# Shaping a minibinder against a Pelobates pyrin domain

A leucine sits next to last in the target chain, offering both a hydrophobic side chain to cover and a backbone to pair with. The target is a pyrin domain-containing protein from Pelobates, and the site combines this terminal strand, a second short strand and a helix face.

Target sequence: MARTTRGLILSALEDLLEVDFRRFKNHLNDATIITGFGPIPRGRLENADRMDTANIVYNHFSERNSLIATIITLEAIDQRSLADRLRNEIPANYQADLR

Starting 94-residue minibinder: SSEEKAKKLVEKIAKLVEELGEDAIIRVEETFKSEEELLKALKEIIKKFPKFKKSEEFAKKAVKELFKKYPNARVEFLFSFGEGGIFIILLKKQ

Backbone model:
């Protein structure tokens, strides 16, 4: 099991079916706005495999924000189990939902 | 009003940051439904938490483009205090 942020992202992408991995890449550019960070260039993602994509996400955002971006994108493509798995890697005492 | 909603949100976030610490990750489940409402919330948040100031211009641009593309968008915030990120999450269903 990968214990680095980059490794956690890669592990999640490796568990995606090919169709869902393509959906992940599509939503990564489009569905979630992360302020202070510009969009990931579309040309970089078009032919990126799972390892390339994990590296792109990790390097585009700050360390913890790359993990959060991955979690949110997984939720957006209805991959809740994978998103929850990654969320569990963040200590629960740092996280809250405000209603 | 939108301003009152924003100020109440900021007070709630501040209390959670005191409880969770400076590395808090807070997802706001309250839905925002207009450019005006969202921009007022961002303004009050950045006033209270200056660490997000450098994100302000990107956030304003992103909000305007979002509602231009999706006029009926509904969004939530997620705040990453340790690394200063504001996520604007587009909800796909209501």
């Amino acid at each position: 099991m990968a214990r680095t942020t980059r490794g956690l992202i890669l592990s999640a992408l490796e568990d995606l079916l090919e169709v869902d991995f393509r959906r992940f890449k599509n939503h990564l550019n489009d569905a979630t706005i992360i302020t202070g960070f510009g969009p990931i260039p579309r040309g970089r993602l078009e032919n990126a495999d799972r390892m390339d994509t994990a590296n792109i996400v990790y390097n585009h955002f700050s360390e913890r924000n790359s993990l959060i971006a991955t979690i949110i994108t997984l939720e957006a493509i209805d991959q809740r189990s994978l998103a929850d798995r990654l969320r569990n890697e963040i200590p629960a005492n740092y996280q809250a939902d405000l209603r | 009003s939108s301003e009152e909603k924003a100020k109440k949100l900021v007070e709630k976030i501040a209390k959670l940051v005191e409880e969770l610490g400076e590395d808090a990750i807070i997802r706001v489940e309250e839905t925002f439904k207009s450019e005006e409402e969202l921009l007022k919330a961002l303004k009050e948040i950045i006033k209270k938490f200056p660490k997000f100031k450098k994100s302000e211009e990107f956030a304003k641009k992103a909000v305007k483009e979002l509602f231009k593309k999706y006029p009926n968008a509904r969004v939530e915030f997620l705040f990453s205090f340790g690394e200063g990120g504001i996520f604007i999450i587009l909800l796909k269903k209501q």

All structures here are predicted, and outcomes are computed from their interfaces rather than measured.

The leucine is target L98. The binder's first strand pairs with the segment that carries it, while its third strand pairs with target I33. Each step adds mutations to the reference, the best binder so far, which is initially the starting design. Residues belong to the binder unless marked as the target's.

## 1. S55A, S80L, E83R

Loop residue E83 hydrogen-bonds to target S62 and the backbone of target R64 and N65. S80 in strand 2 also bonds to target N65, and S55 in helix 3 grazes target T35 and G36. What follows from replacing them?

The variant ranks far worse and has no reliable placement. Glutamate suits the exposed backbone NH groups at the start of a helix, so reversing its charge may contribute.

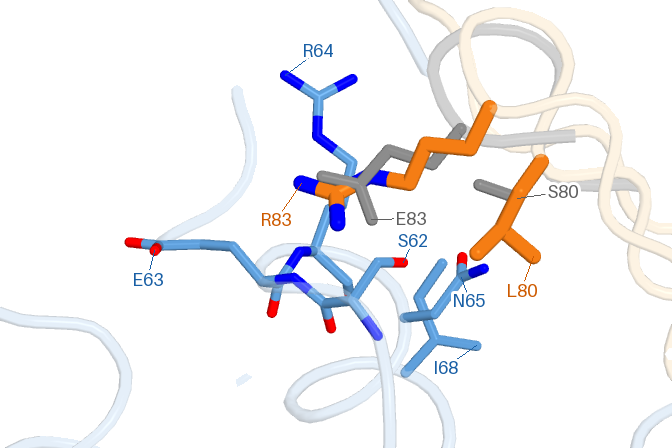
E83R and S80L overlaid on the earlier pose near target S62, R64 and N65, with old side chains gray, new ones orange and target residues blue. Here and below, any dashes link polar atoms that lie close in one sampled model; the text counts only contacts that most of the models share.

## 2. A24L, A62V, K92R

Loop residues A24 and K92 brush target Y94 and A76 respectively, while A62 in helix 3 has no steady partner. How do larger side chains fare?

They rank far worse, leaving the binder's position uncertain. Such sparse original contacts do not explain the loss.

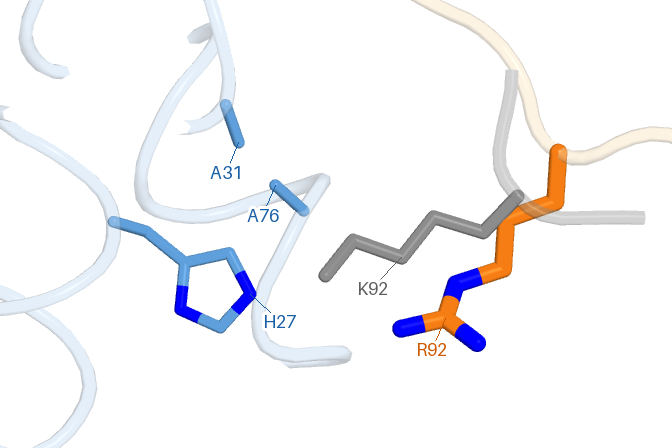
K92R overlaid on the earlier pose, with target H27, A31 and A76.

## 3. E29L, F87M, I89F

In strand 3, F87 nestles among target I34, N65, I68, A69 and I72, and I89 touches target I72. Loop residue E29 forms a salt bridge with target R99. Does this hydrophobic trio help?

No, it ranks far worse. M87 loses target A69 and I72, F89 keeps its partner, and L29 gives up the bridge, although E83 gains one with target R64. Methionine may fill the patch less fully than a ring.

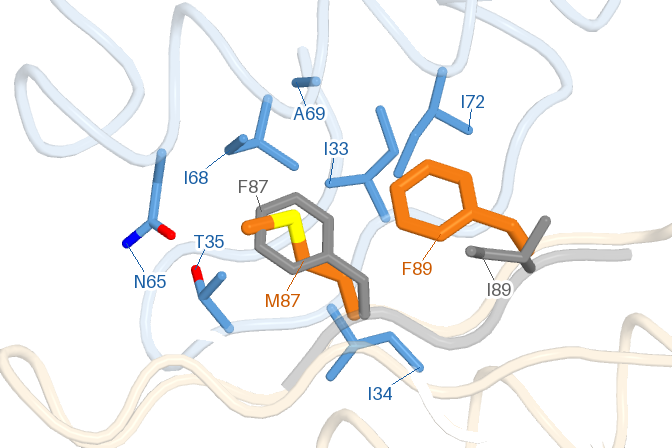
F87M and I89F with target I34, I68, A69 and I72.

## 4. S55N, E83Y, F87V

S55 skims target T35, E83 caps the target helix near R64, and F87 covers target I34, I68 and I72. Where does changing all three leave the design?

It ranks far worse, with no dependable docking. Losing the acidic cap and shrinking the ring to valine are both plausible causes.

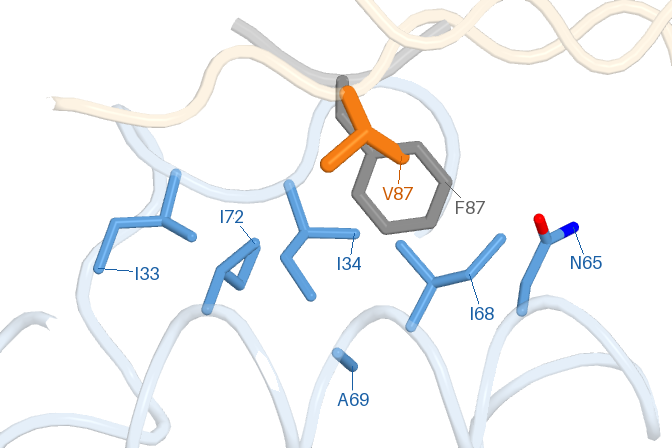
F87V with target I34, I68 and I72.

## 5. L66D, F87N, K92L

L66 in helix 3 has no steady target contact, K92 lies lightly against target A76, and F87 occupies the hydrophobic patch. What does redistributing polarity do?

The result ranks far worse, and the complex is poorly defined. Asparagine is probably a poor match for the target's isoleucines, and aspartate could disturb the binder's own packing.

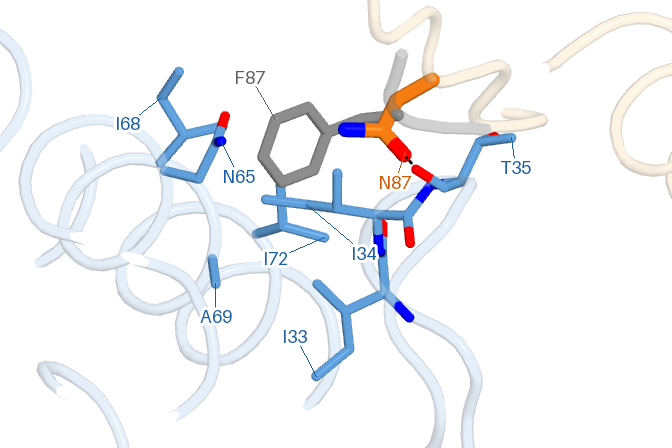
F87N with target I34, N65, I68 and I72.

## 6. K12V, I13W, E83Y

In helix 1, K12 rests on target L98 and I13 just reaches it, while E83 bonds to target S62, R64 and N65. Is a less charged set preferred?

This set ranks far worse and yields no trustworthy arrangement. E83Y recurs from step 4, but crowding by tryptophan could also be responsible.

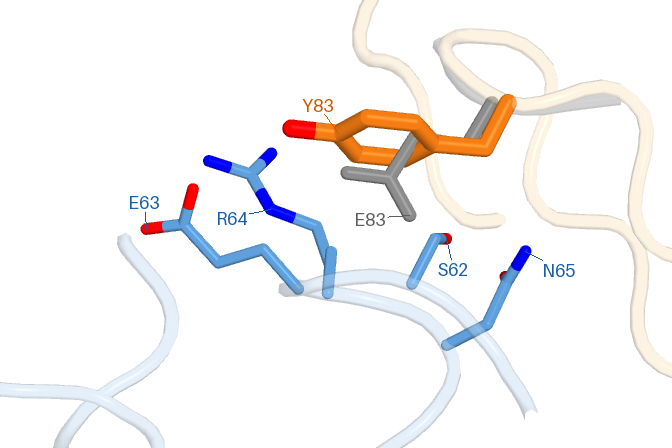
E83Y with target S62, E63, R64 and N65.

## 7. L9M, L20S, K69I

L9 and L20 lie in helix 1, the first grazing target L98 and the second leaning on target Y94. K69 in helix 3 has no steady partner. How do their replacements compare?

They rank far worse, without a settled binding mode. Serine may leave the target's tyrosine uncovered, though its effect is not isolated.

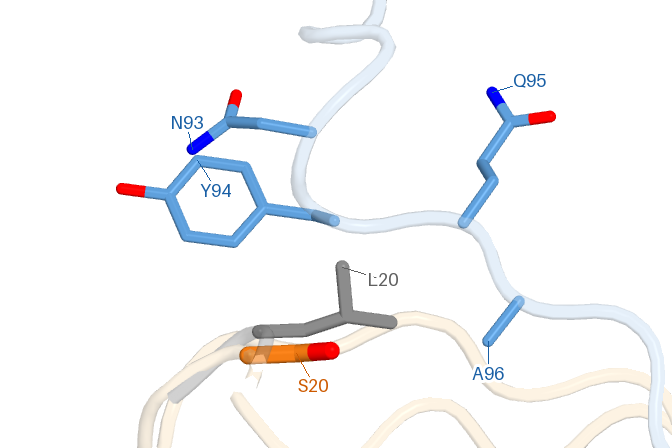
L20S with target N93, Y94 and Q95.

## 8. L16F, R27F, E83Q

R27 in strand 1 forms a salt bridge with target E75, L16 in helix 1 touches target A96 and L98, and E83 caps the target helix. What comes of two rings and an amide?

The design ranks far worse and cannot be placed with confidence. Removing two charges that had suitable partners is a likely reason.

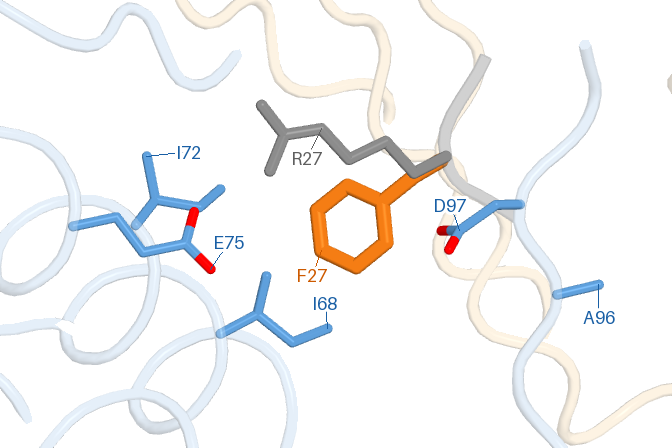
R27F overlaid on the earlier pose, with target I72, E75 and D97.

## 9. L16M, A24F, R27L

L16 covers target A96 and L98, A24 brushes target Y94, and R27 reaches target E75. Can a more hydrophobic edge serve here?

The combination ranks far worse, and its docking is unresolved. Leucine cannot replace arginine's salt bridge, which may account for part of the drop.

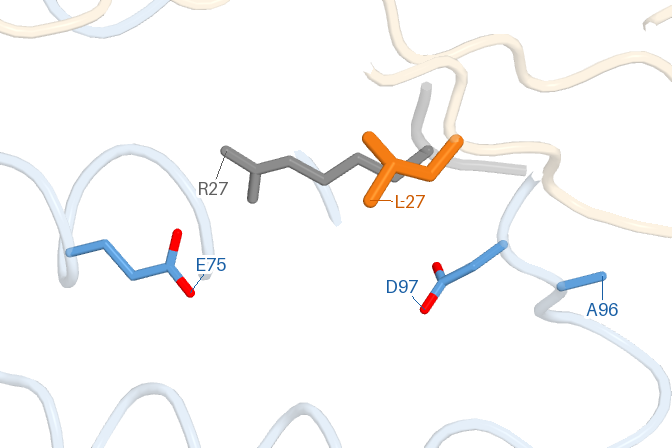
R27L with target E75, A96 and D97.

## 10. I25M, R27K, I86Q

I25 in strand 1 sits against target R64, I68 and I90, and R27 pairs with target E75. In strand 3, the I86 backbone bonds to target T35. What happens when these change but every charge is preserved?

The variant ranks far worse, with no convincing fit. Shape may matter: lysine lacks arginine's forked tip, and both lost isoleucines are branched residues that favor strands.

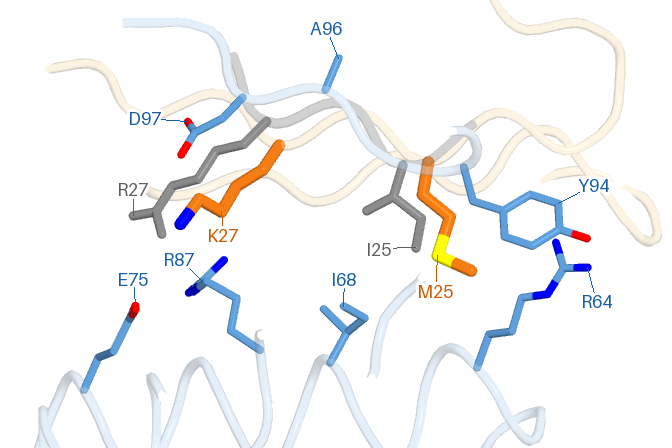
I25M and R27K with target R64, I68, E75 and Y94.

## 11. K12R, E29D, F87Y

K12 touches target L98, E29 bridges to target R99, and F87 fills the patch around target A69. How do three conservative mutations perform?

Together they rank far worse. D29 keeps the bridge, R12 bonds to the backbone of target R99, and Y87 bonds to target N65. However, Y87 loses target A69 and S80 loses its bond to target N65, suggesting that the hydroxyl disrupts the local fit.

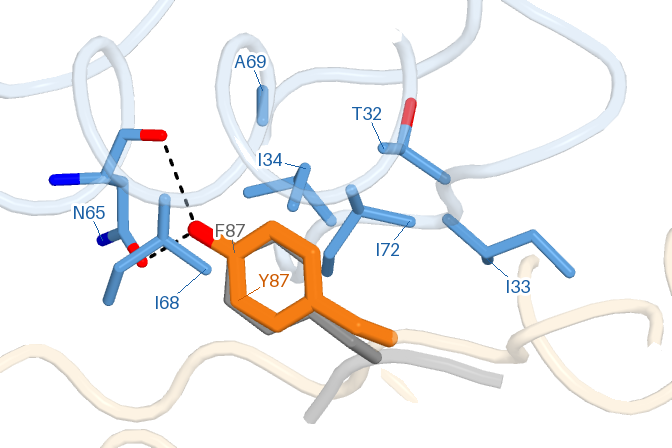
F87Y with target I34, N65, A69 and I72.

## 12. V28I, F58N, L90P

V28 in strand 1 contacts target L98, F58 in helix 3 lies on target G36, and L90 in strand 3 has no steady partner. Does the design gain from these swaps?

It ranks worse. I28 keeps only a faint contact with target L98, N58 meets target T35, and P90 grazes target D30. Proline lacks a backbone NH and may distort the strand.

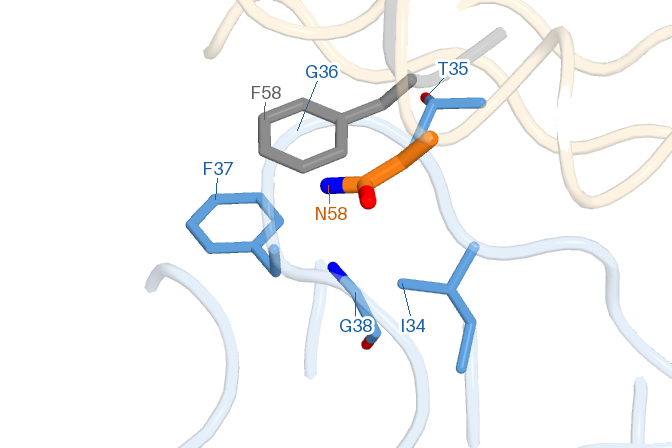
F58N with target T35, G36 and F37.

## 13. K40E, F58K, S80N

K40 in helix 2 makes no steady target contact, F58 touches target G36, and S80 hydrogen-bonds to target N65. What is the effect of this combination?

It ranks better, and all three mutations enter the reference. N80 keeps the bond and also reaches target I68, while E83 gains contact with target E63. Neither E40 nor K58 steadily touches the target, so asparagine's extra reach is a plausible but unisolated cause.

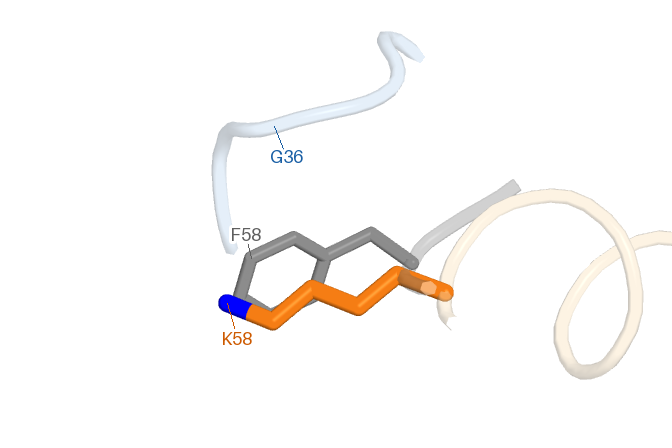
F58K with target G36.

## 14. L16K, E29K, G85A

L16 rests on target A96 and L98. E29 now touches target R99 and the like-charged target D97, and G85 in strand 3 skims target N65. How do two lysines and an added methyl group fare?

The design ranks better and becomes the reference, carrying all three forward. K16 retains both contacts, K29 lies against target D97 and L98, and A85 lightly meets target I34, T35, F37 and N65. K12 shifts to the backbone of target R99 as I26 picks up target L98. Lysine's charge probably suits target D97, although the three mutations cannot be separated.

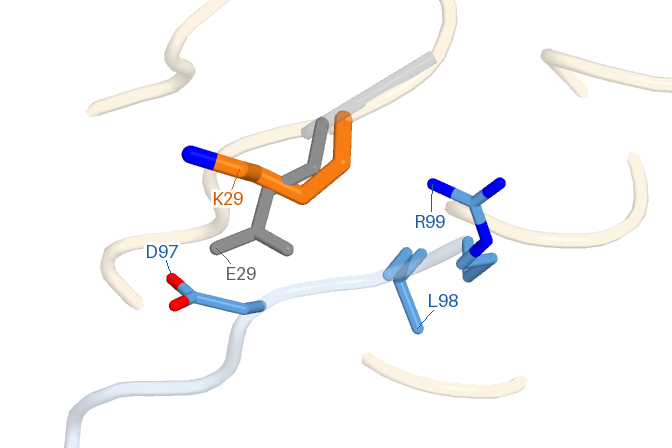
E29K with target D97, L98 and R99.

## 15. K12W, S55Q, F87W

K12 bonds to the backbone of target R99, S55 contacts target T32's neighbor along the strand edge, target T35, and F87 spans the hydrophobic patch and target T32. Is more bulk useful?

The bulkier variant ranks far worse. W12 trades its bond for contact with target L98, Q55 loosens from target T35, and W87 loses target T32. I25 also switches its backbone bond from target Y94 to N93, so the large rings may be displacing the binder.

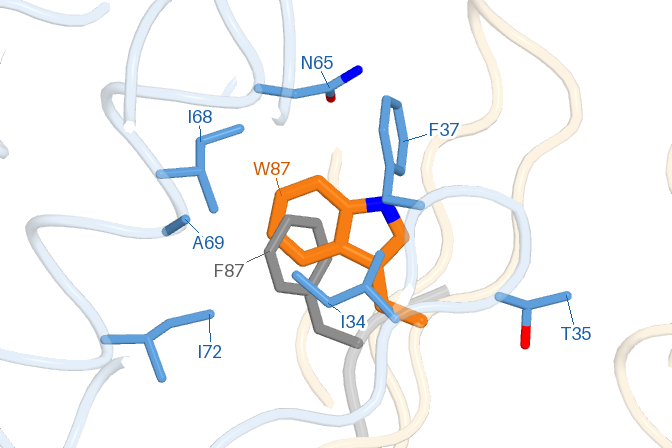
F87W with target I34, N65, I68 and I72.

## 16. A24L, R27H, I86L

A24 brushes target Y94, R27 bridges to target E75, and I86 bonds to and rests against target T35. Where do these mutations place the design?

It ranks far worse than the reference. L24 now lies against target Y94 and Q95, and L86 keeps its contacts. H27 preserves the backbone pairing but loses the salt bridge, a likely cost given that every variant replacing R27 ranks far worse.

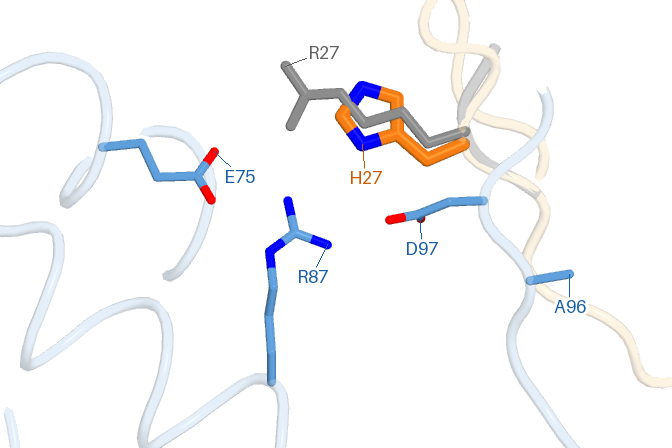
R27H with target E75, R87, A96 and D97.

## 17. L20M, I26Y, S55L

L20 now touches target Q95, I26 in strand 1 meets target L98, and S55 lies on target T35. What do these replacements bring?

The variant ranks worse. M20 spreads across target N93 to Q95, Y26 turns to target Q95, and L55 keeps its partner. Positions 16 and 26 both lose target L98, which may outweigh the added contacts.

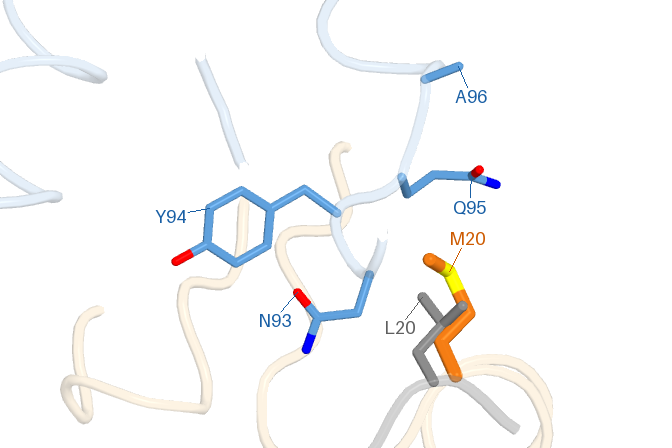
L20M with target N93, Y94, Q95 and A96.

## The resulting design and what the target wants

The best design comes from step 14 and carries L16K, E29K, K40E, F58K, S80N and G85A. It ranks far better than the start, with a confidently predicted interface.

Final sequence: SSEEKAKKLVEKIAKKVEELGEDAIIRVKETFKSEEELLEALKEIIKKFPKFKKSEEKAKKAVKELFKKYPNARVEFLFNFGEGAIFIILLKKQ

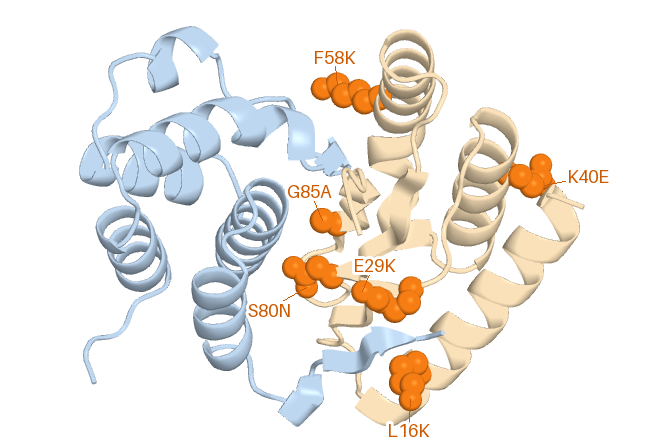
The whole final complex, with the target pale blue, the binder pale orange and side chains that differ from the start as orange spheres.

The predictions favor a binder that pairs with both target strands. I25, R27 and K29 make backbone bonds along target Y94, A96 and L98, while I86, I88 and L90 pair with target T35, I33 and A31. Between these edges, I25, L78, F87 and I89 supply hydrophobic cover for the helix bearing target I68 and I72.

The favored side chains are phenylalanine at 87 for the hydrophobic patch, arginine at 27 for target E75, and glutamate at 83 to cap the helix. Asparagine at 80 appears to suit target N65 and I68, and lysine at 29 suits target D97. Aliphatic carbons at 16 and 26, including a lysine's stem, cover target L98.

The predictions argue against replacing F87, R27 or E83, even with close relatives, and against putting proline in a pairing strand or uncovering target L98. Because every mutation arrives with others, each of these preferences remains an inference.